# Designing a helical binder for ribosomal protein uL29

How do we get a grip on a surface crowded with lysine and arginine? These side chains are flexible and comfortable in water, with a positive charge at the tip of a greasy stem, and a binder has to reckon with both parts. That is the problem posed by our target, large ribosomal subunit protein uL29 from Planctomycetia.

Here is the target sequence: MPATKTDFRGMSDEQLALSLKETEKTVFSLRFQSASDRKETATELKKAKKDIARIRTLQRERELTKLKALPADQLATRVASLGEKDKAGGPGKRLVRRQLRRVEALHAKATAKKGSK

And here is our starting minibinder, 67 residues forming two helices joined by a loop: SEEKEKLLKMIDDIQDHIDDTDEIIYQLMLAVPDEDDEAFAILDNMDMRTEANGARAEALEKIVEAL

All the structures and binding outcomes we discuss are computed predictions, not measurements. We compare each mutant with the incumbent, the best design so far, from which it is made. Residues belong to the binder unless I assign them to the target.

## 1. Phe40Met and Gly54Asp

On this prediction, Phe40Met with Gly54Asp would make binding stronger. Both sit in the second helix. Methionine keeps the phenylalanine's contact with target Lys46 and trades target Lys49 for Lys50. Asp54 forms a salt bridge to target Arg94, where glycine had no lasting partner.

A few contacts elsewhere disappear, including the bridge from Asp19 to target Arg98. The new charge pair may outweigh them, but we cannot separate the two substitutions. We carry both forward.

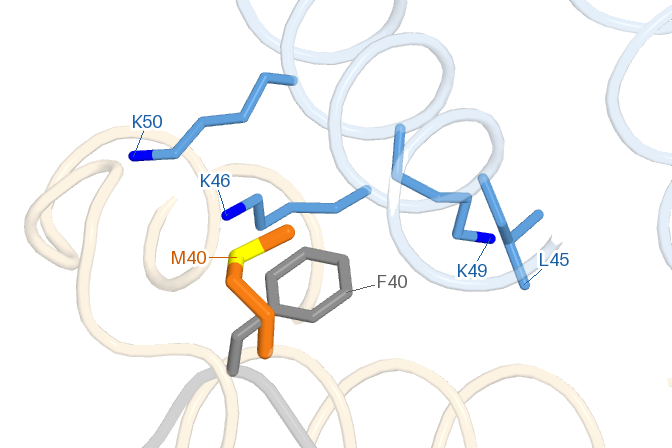
Phe40Met, with the old side chain in gray, the new one in orange, and target Leu45, Lys46, Lys49 and Lys50 in blue. In every panel, a dashed line is a polar contact in that particular model; the discussion ignores those that don't recur across predictions.

## 2. Tyr26Leu

The Tyr26Leu mutant is expected to bind far less avidly than the incumbent. Tyr26, in the first helix, lies against target Lys49, Ile52, Ala53 and Arg56 and hydrogen-bonds to that lysine. With leucine, the binder cannot be placed reliably, so hydrophobic character alone seems insufficient here.

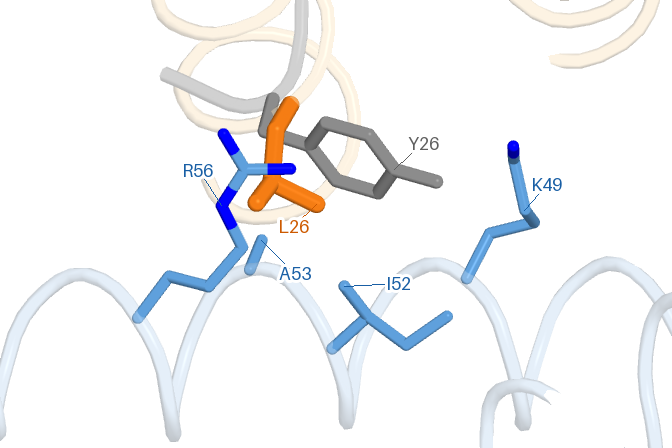
Tyr26Leu, overlaid on the incumbent's pose, beside target Lys49, Ile52, Ala53 and Arg56.

## 3. Asp19Ser

The predicted affinity with Asp19Ser trails that of the incumbent. From the first helix, Asp19 pairs with target Arg94 and meets target Arg98 through packing and a backbone hydrogen bond. Serine manages only a hydrogen bond to target Arg94. Losing a negative charge between two arginines is the likely cost.

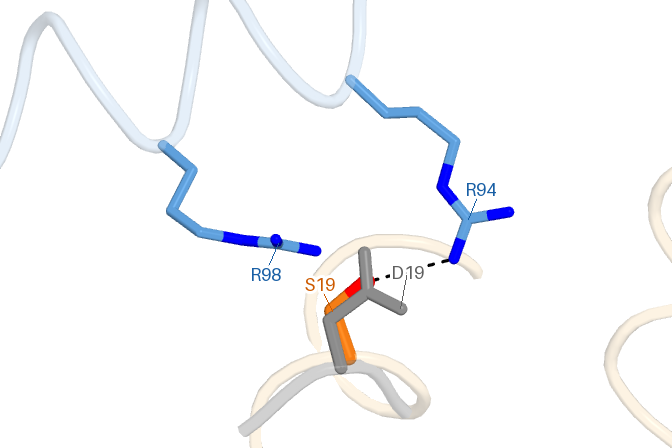
Asp19Ser with target Arg94 and Arg98.

## 4. Gln15Phe and Glu23Asp

Modelled binding after Gln15Phe and Glu23Asp is about the same. In the first helix, phenylalanine rests on target Arg94 just as glutamine did. Asp23 preserves the salt bridges to target Arg60 and Arg98 and adds one to target Arg56, while Asp13 picks up target Arg97. Extra charge pairs, then, need not bring a gain. We keep the incumbent.

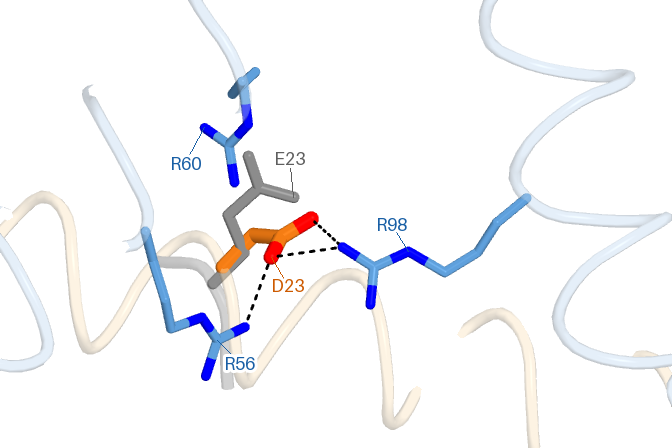
Glu23Asp among target Arg56, Arg60 and Arg98.

## 5. Met40Asp and Glu61Gly

When introduced together, Met40Asp and Glu61Gly are predicted to impair binding severely. We give up methionine's packing against target Lys46 and Lys50, along with the bridge from Glu61 to target Lys93, and no trustworthy arrangement emerges. Both new residues also tend to destabilize helices, so either could be responsible.

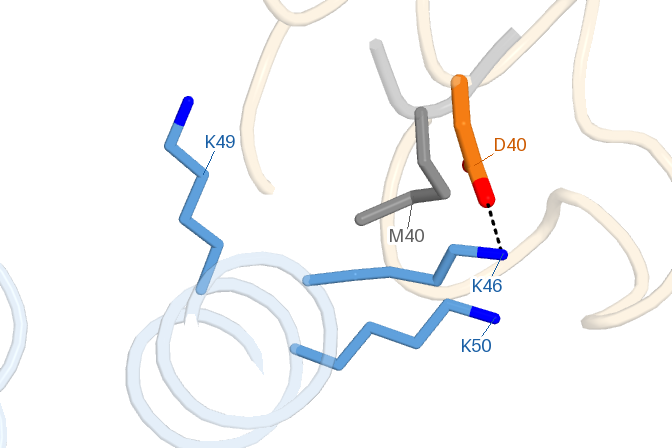
Met40Asp near target Lys46, Lys49 and Lys50.

## 6. Asp34Gln

On this prediction, Asp34Gln would make binding much weaker. From the loop, Asp34 bridges target Lys50 and Arg54 and shares a backbone hydrogen bond with target Lys46. With neutral glutamine, the binder's placement becomes uncertain, which suggests that the charge anchors the loop.

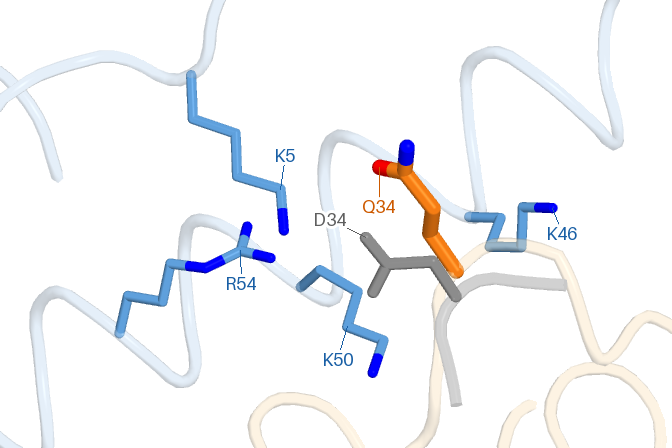
Asp34Gln, overlaid on the incumbent's pose, with target Lys5, Lys46, Lys50 and Arg54.

## 7. Asp19Tyr and Asp34Trp

The mutant carrying Asp19Tyr and Asp34Trp is expected to bind far less avidly than the incumbent. Bulky aromatics replace the acid facing target Arg94 and the acid facing target Lys50 and Arg54. We have no dependable new contacts to read, but the result agrees with what we saw on removing each charge separately.

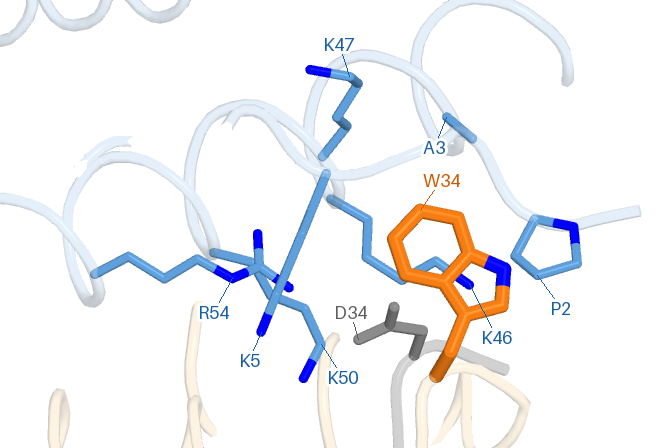
Asp34Trp with nearby target residues, including Lys46, Lys47, Lys50 and Arg54.

## 8. Gln15Glu and Tyr26Pro

The computed affinity conferred by Gln15Glu and Tyr26Pro roughly equals that of the incumbent. That is surprising, since proline usually strains a helix and retains only target Ala53 and Arg56 among the tyrosine's partners. Asp47 also loses its bridge to target Arg31.

However, Glu15 stays against target Arg94 and adds a bridge to target Arg97, while Asp22, Glu23 and Leu30 gain contacts too. These gains may offset the losses. Neither substitution is kept.

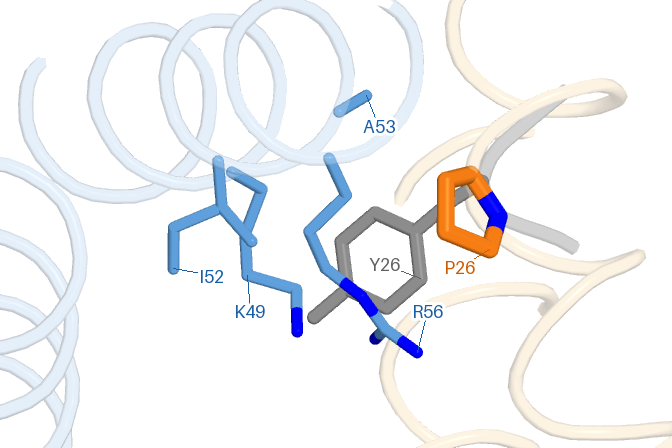
Tyr26Pro facing target Lys49, Ile52, Ala53 and Arg56.

## 9. Glu61Gln

Predicted binding after Glu61Gln is weaker. Near the end of the second helix, glutamate forms a salt bridge with target Lys93, whereas glutamine only grazes it. The two side chains have nearly the same shape, so charge is probably what matters.

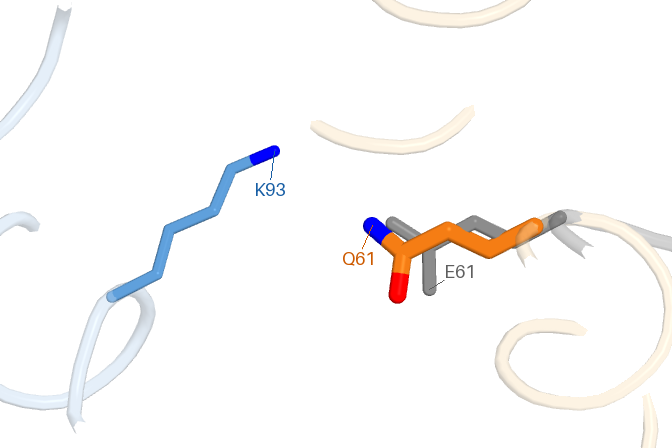
Glu61Gln beside target Lys93.

## 10. Asp12Ala

When introduced into this binder, Asp12Ala impairs modelled binding. Early in the first helix, Asp12 bridges target Lys93 and Arg97, but alanine finds no stable partner. The binder shifts, Glu23 loses its bridge to target Arg60, and Asp34 loses its backbone hydrogen bond with target Lys46. This acid may help align the whole interface.

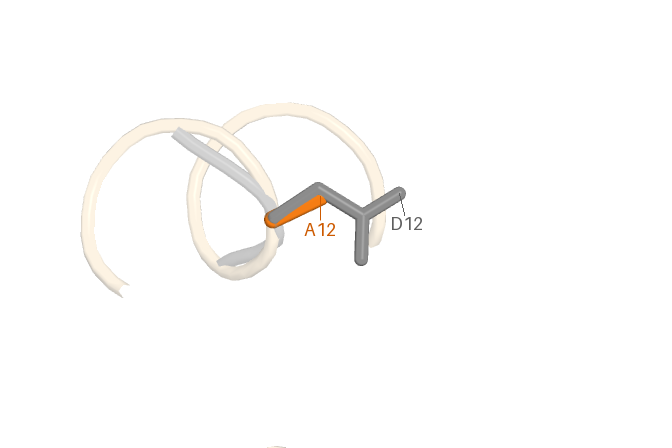
Asp12Ala, with the old binder overlaid on the new pose and no target residue close enough to draw.

## 11. Asp44Glu and Glu58Met

On this prediction, Asp44Glu with Glu58Met would make binding stronger. In the second helix, Glu44 keeps the aspartate's bridges to target Arg31 and Lys49 and also reaches target Leu45. Met58 just brushes target Arg94, where glutamate had no persistent contact.

It is tempting to credit the extra methylene at position 44, but methionine could also help by favoring the helix. Both substitutions join the incumbent.

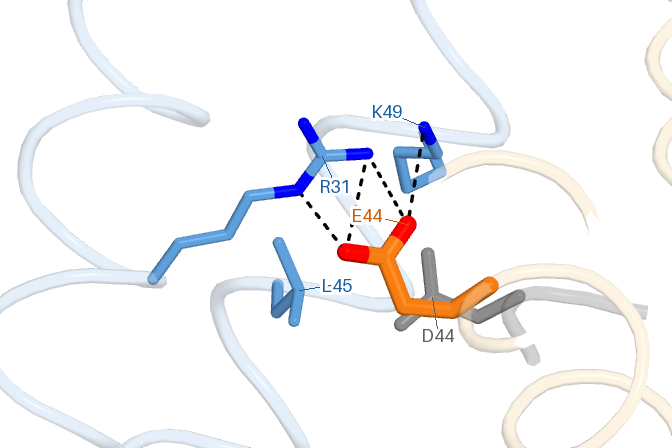
Asp44Glu with target Arg31, Leu45 and Lys49.

## 12. Tyr26Trp

The Tyr26Trp mutant is expected to bind far less avidly than the incumbent. The tyrosine's fit against target Lys49, Ile52, Ala53 and Arg56 gives way to a complex too uncertain to interpret. Tryptophan is larger and lacks the hydroxyl, and being aromatic is apparently not enough.

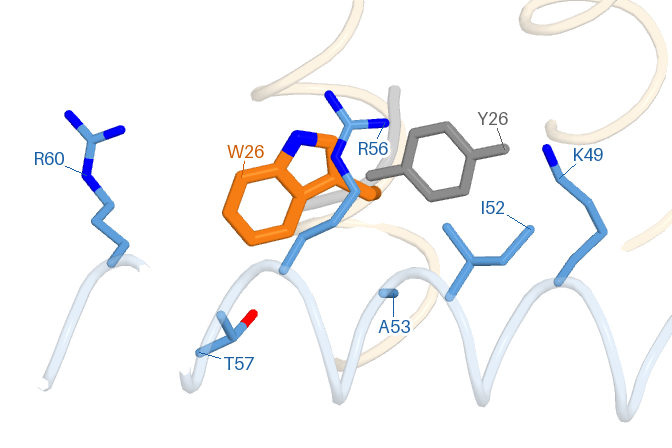
Tyr26Trp among target Lys49, Ile52, Ala53, Arg56, Thr57 and Arg60.

## 13. Leu30Tyr

The predicted affinity conferred by Leu30Tyr exceeds that of the incumbent. At the end of the first helix, leucine was touching only target Thr57. Tyrosine spreads across target Ala53, Arg54 and Thr57 and gains a backbone hydrogen bond with target Lys50. A broad ring plausibly covers the small side chains and the arginine stem more fully. We carry Tyr30 forward.

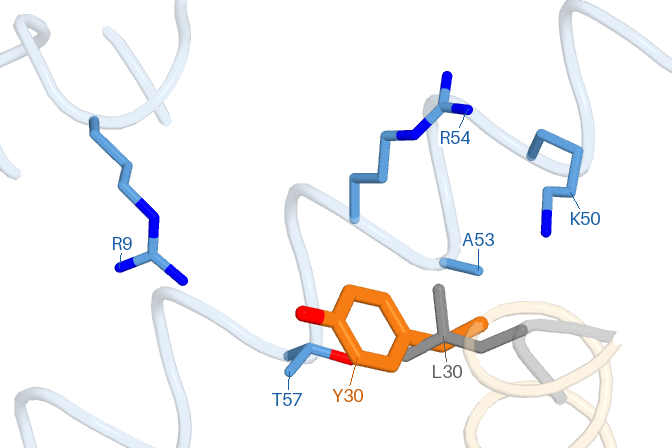
Leu30Tyr with target Arg9, Lys50, Ala53, Arg54 and Thr57.

## 14. Tyr26Glu

Computed binding after Tyr26Glu is much weaker. Glutamate does form salt bridges with target Arg56 and Arg60, but it abandons the tyrosine's contacts with target Lys49 and Ile52. The binder moves, Asp22 loses target Arg56, and Met29 lets go of target Lys49 and Lys50. Even on this positive surface, a new acid can seemingly disrupt more than it adds.

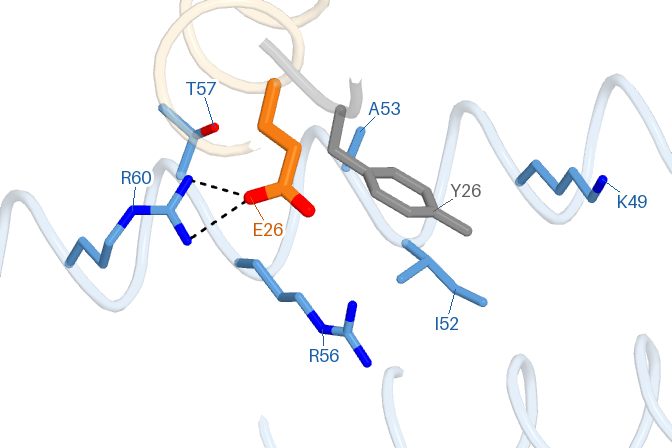
Tyr26Glu near target Lys49, Ile52, Ala53, Arg56, Thr57 and Arg60.

## 15. Asp12Ser and Val32Arg

When introduced together, Asp12Ser and Val32Arg impair predicted binding. Serine offers a hydrogen bond to target Arg97 in place of bridges to target Lys93 and Arg97. In the loop, Arg32 keeps valine's backbone hydrogen bond with target Lys50. The lost acid is a likely cause, given Asp12Ala, though repulsion of the new arginine may contribute.

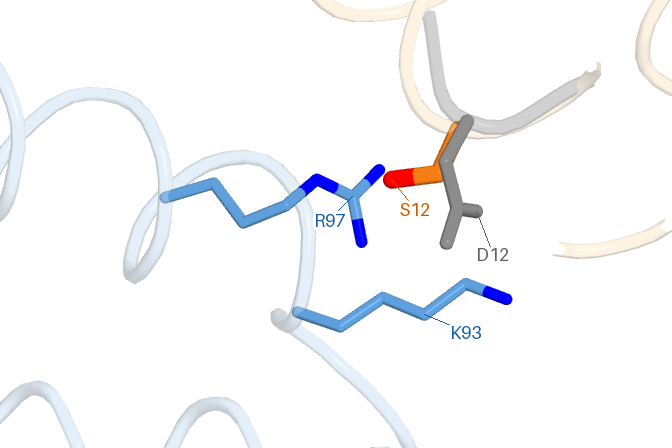
Asp12Ser with target Lys93 and Arg97.

## 16. Met29Gly and Glu44Asp

On this prediction, Met29Gly with Glu44Asp would make binding much weaker. Glycine retains the backbone hydrogen bond with target Lys50 but loses methionine's packing against target Lys49, and Tyr26 loses that lysine too. Asp44 still bridges target Arg31 and Lys49 and touches target Leu45, but no longer lies along the lysine.

The shared theme appears to be lost packing around target Lys49, perhaps compounded by glycine loosening the first helix.

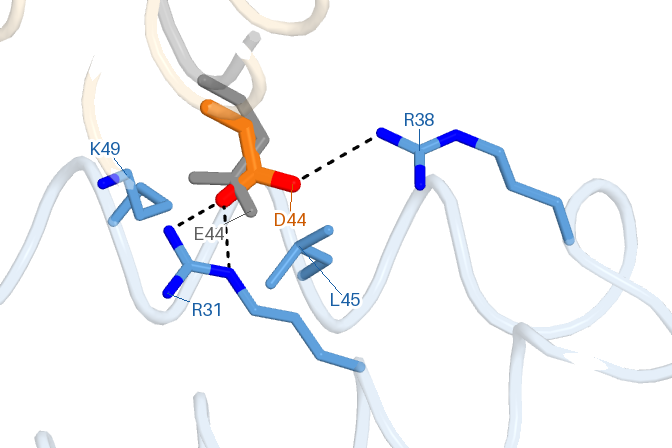
Glu44Asp among target Arg31, Arg38, Leu45 and Lys49.

## 17. Tyr26Pro and Tyr30Met

The mutant carrying Tyr26Pro and Tyr30Met is expected to bind far less avidly than the incumbent. Proline again gives up target Lys49 and Ile52. Methionine holds target Ala53 and Arg54 but loses target Lys50 and Thr57. Proline was tolerated alongside Gln15Glu, so the difference may reflect the absence of that acid, or the added cost of surrendering Tyr30.

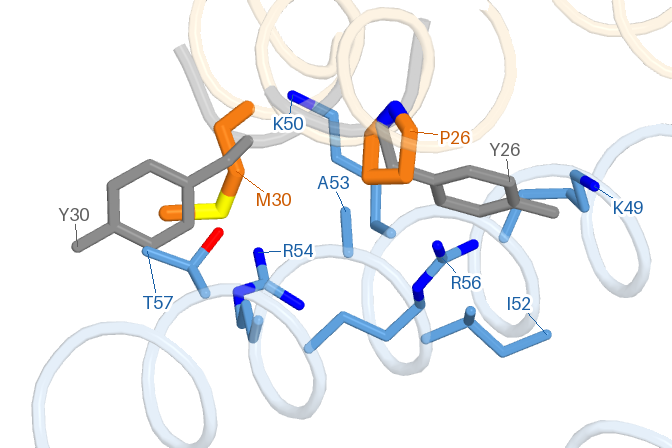
Tyr30Met and Tyr26Pro opposite target Lys49, Lys50, Ile52, Ala53, Arg54, Arg56 and Thr57.

## 18. Glu51Leu

The modelled affinity with Glu51Leu trails that of the incumbent. In the middle of the second helix, Glu51 pairs with target Arg31, which leucine scarcely reaches. Although Glu44 and Asp47 also engage that arginine, this acid does not appear redundant.

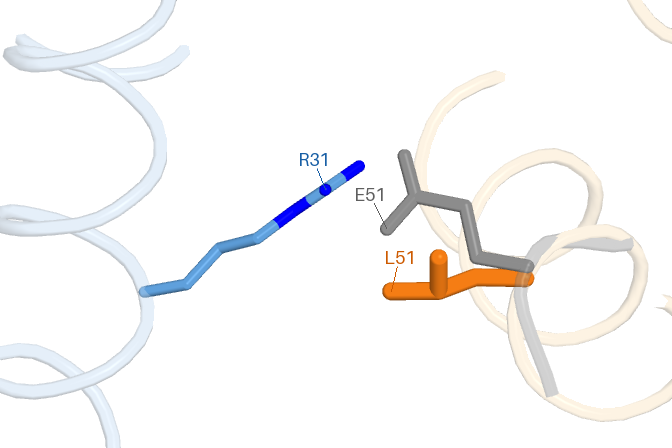
Glu51Leu beside target Arg31.

## What this target wants

Our best design is mutant 13, which carries Leu30Tyr, Phe40Met, Asp44Glu, Gly54Asp and Glu58Met. It is predicted to bind far better than the starting design, with a confidently modelled interface.

Here is its sequence: SEEKEKLLKMIDDIQDHIDDTDEIIYQLMYAVPDEDDEAMAILENMDMRTEANDARAMALEKIVEAL

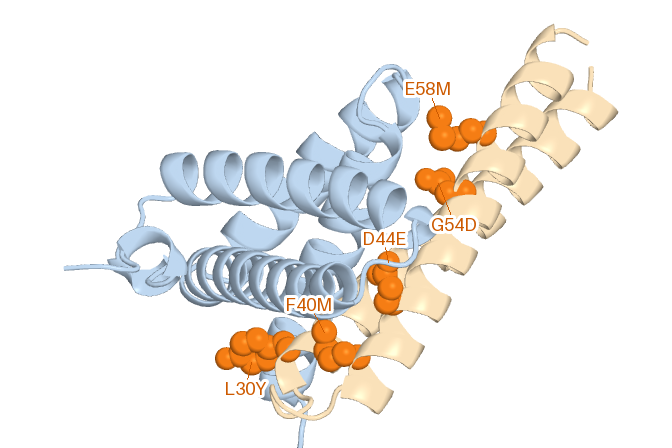
The whole final complex, with the target in pale blue, the binder in pale orange, and side chains that differ from the start as orange spheres.

So what do we take away? The predictions favor well-placed acids: Asp12 facing target Lys93 and Arg97, Asp19 facing target Arg94, Asp34 facing target Lys50 and Arg54, Glu51 facing target Arg31, and Glu61 facing target Lys93. They also favor broad packing along the target helix from Lys49 to Thr57, supplied by Tyr26, Tyr30 and probably Met29. Met40 with Asp54, and Glu44 with Met58, are supported only as pairs.

The predictions argue against neutralizing those anchoring acids, stripping the packing around target Lys49, or replacing Tyr26 with leucine, tryptophan or glutamate; proline there breaks even in only one combination. Above all, they favor a binder that meets the target's charged tips while keeping its greasy stems covered.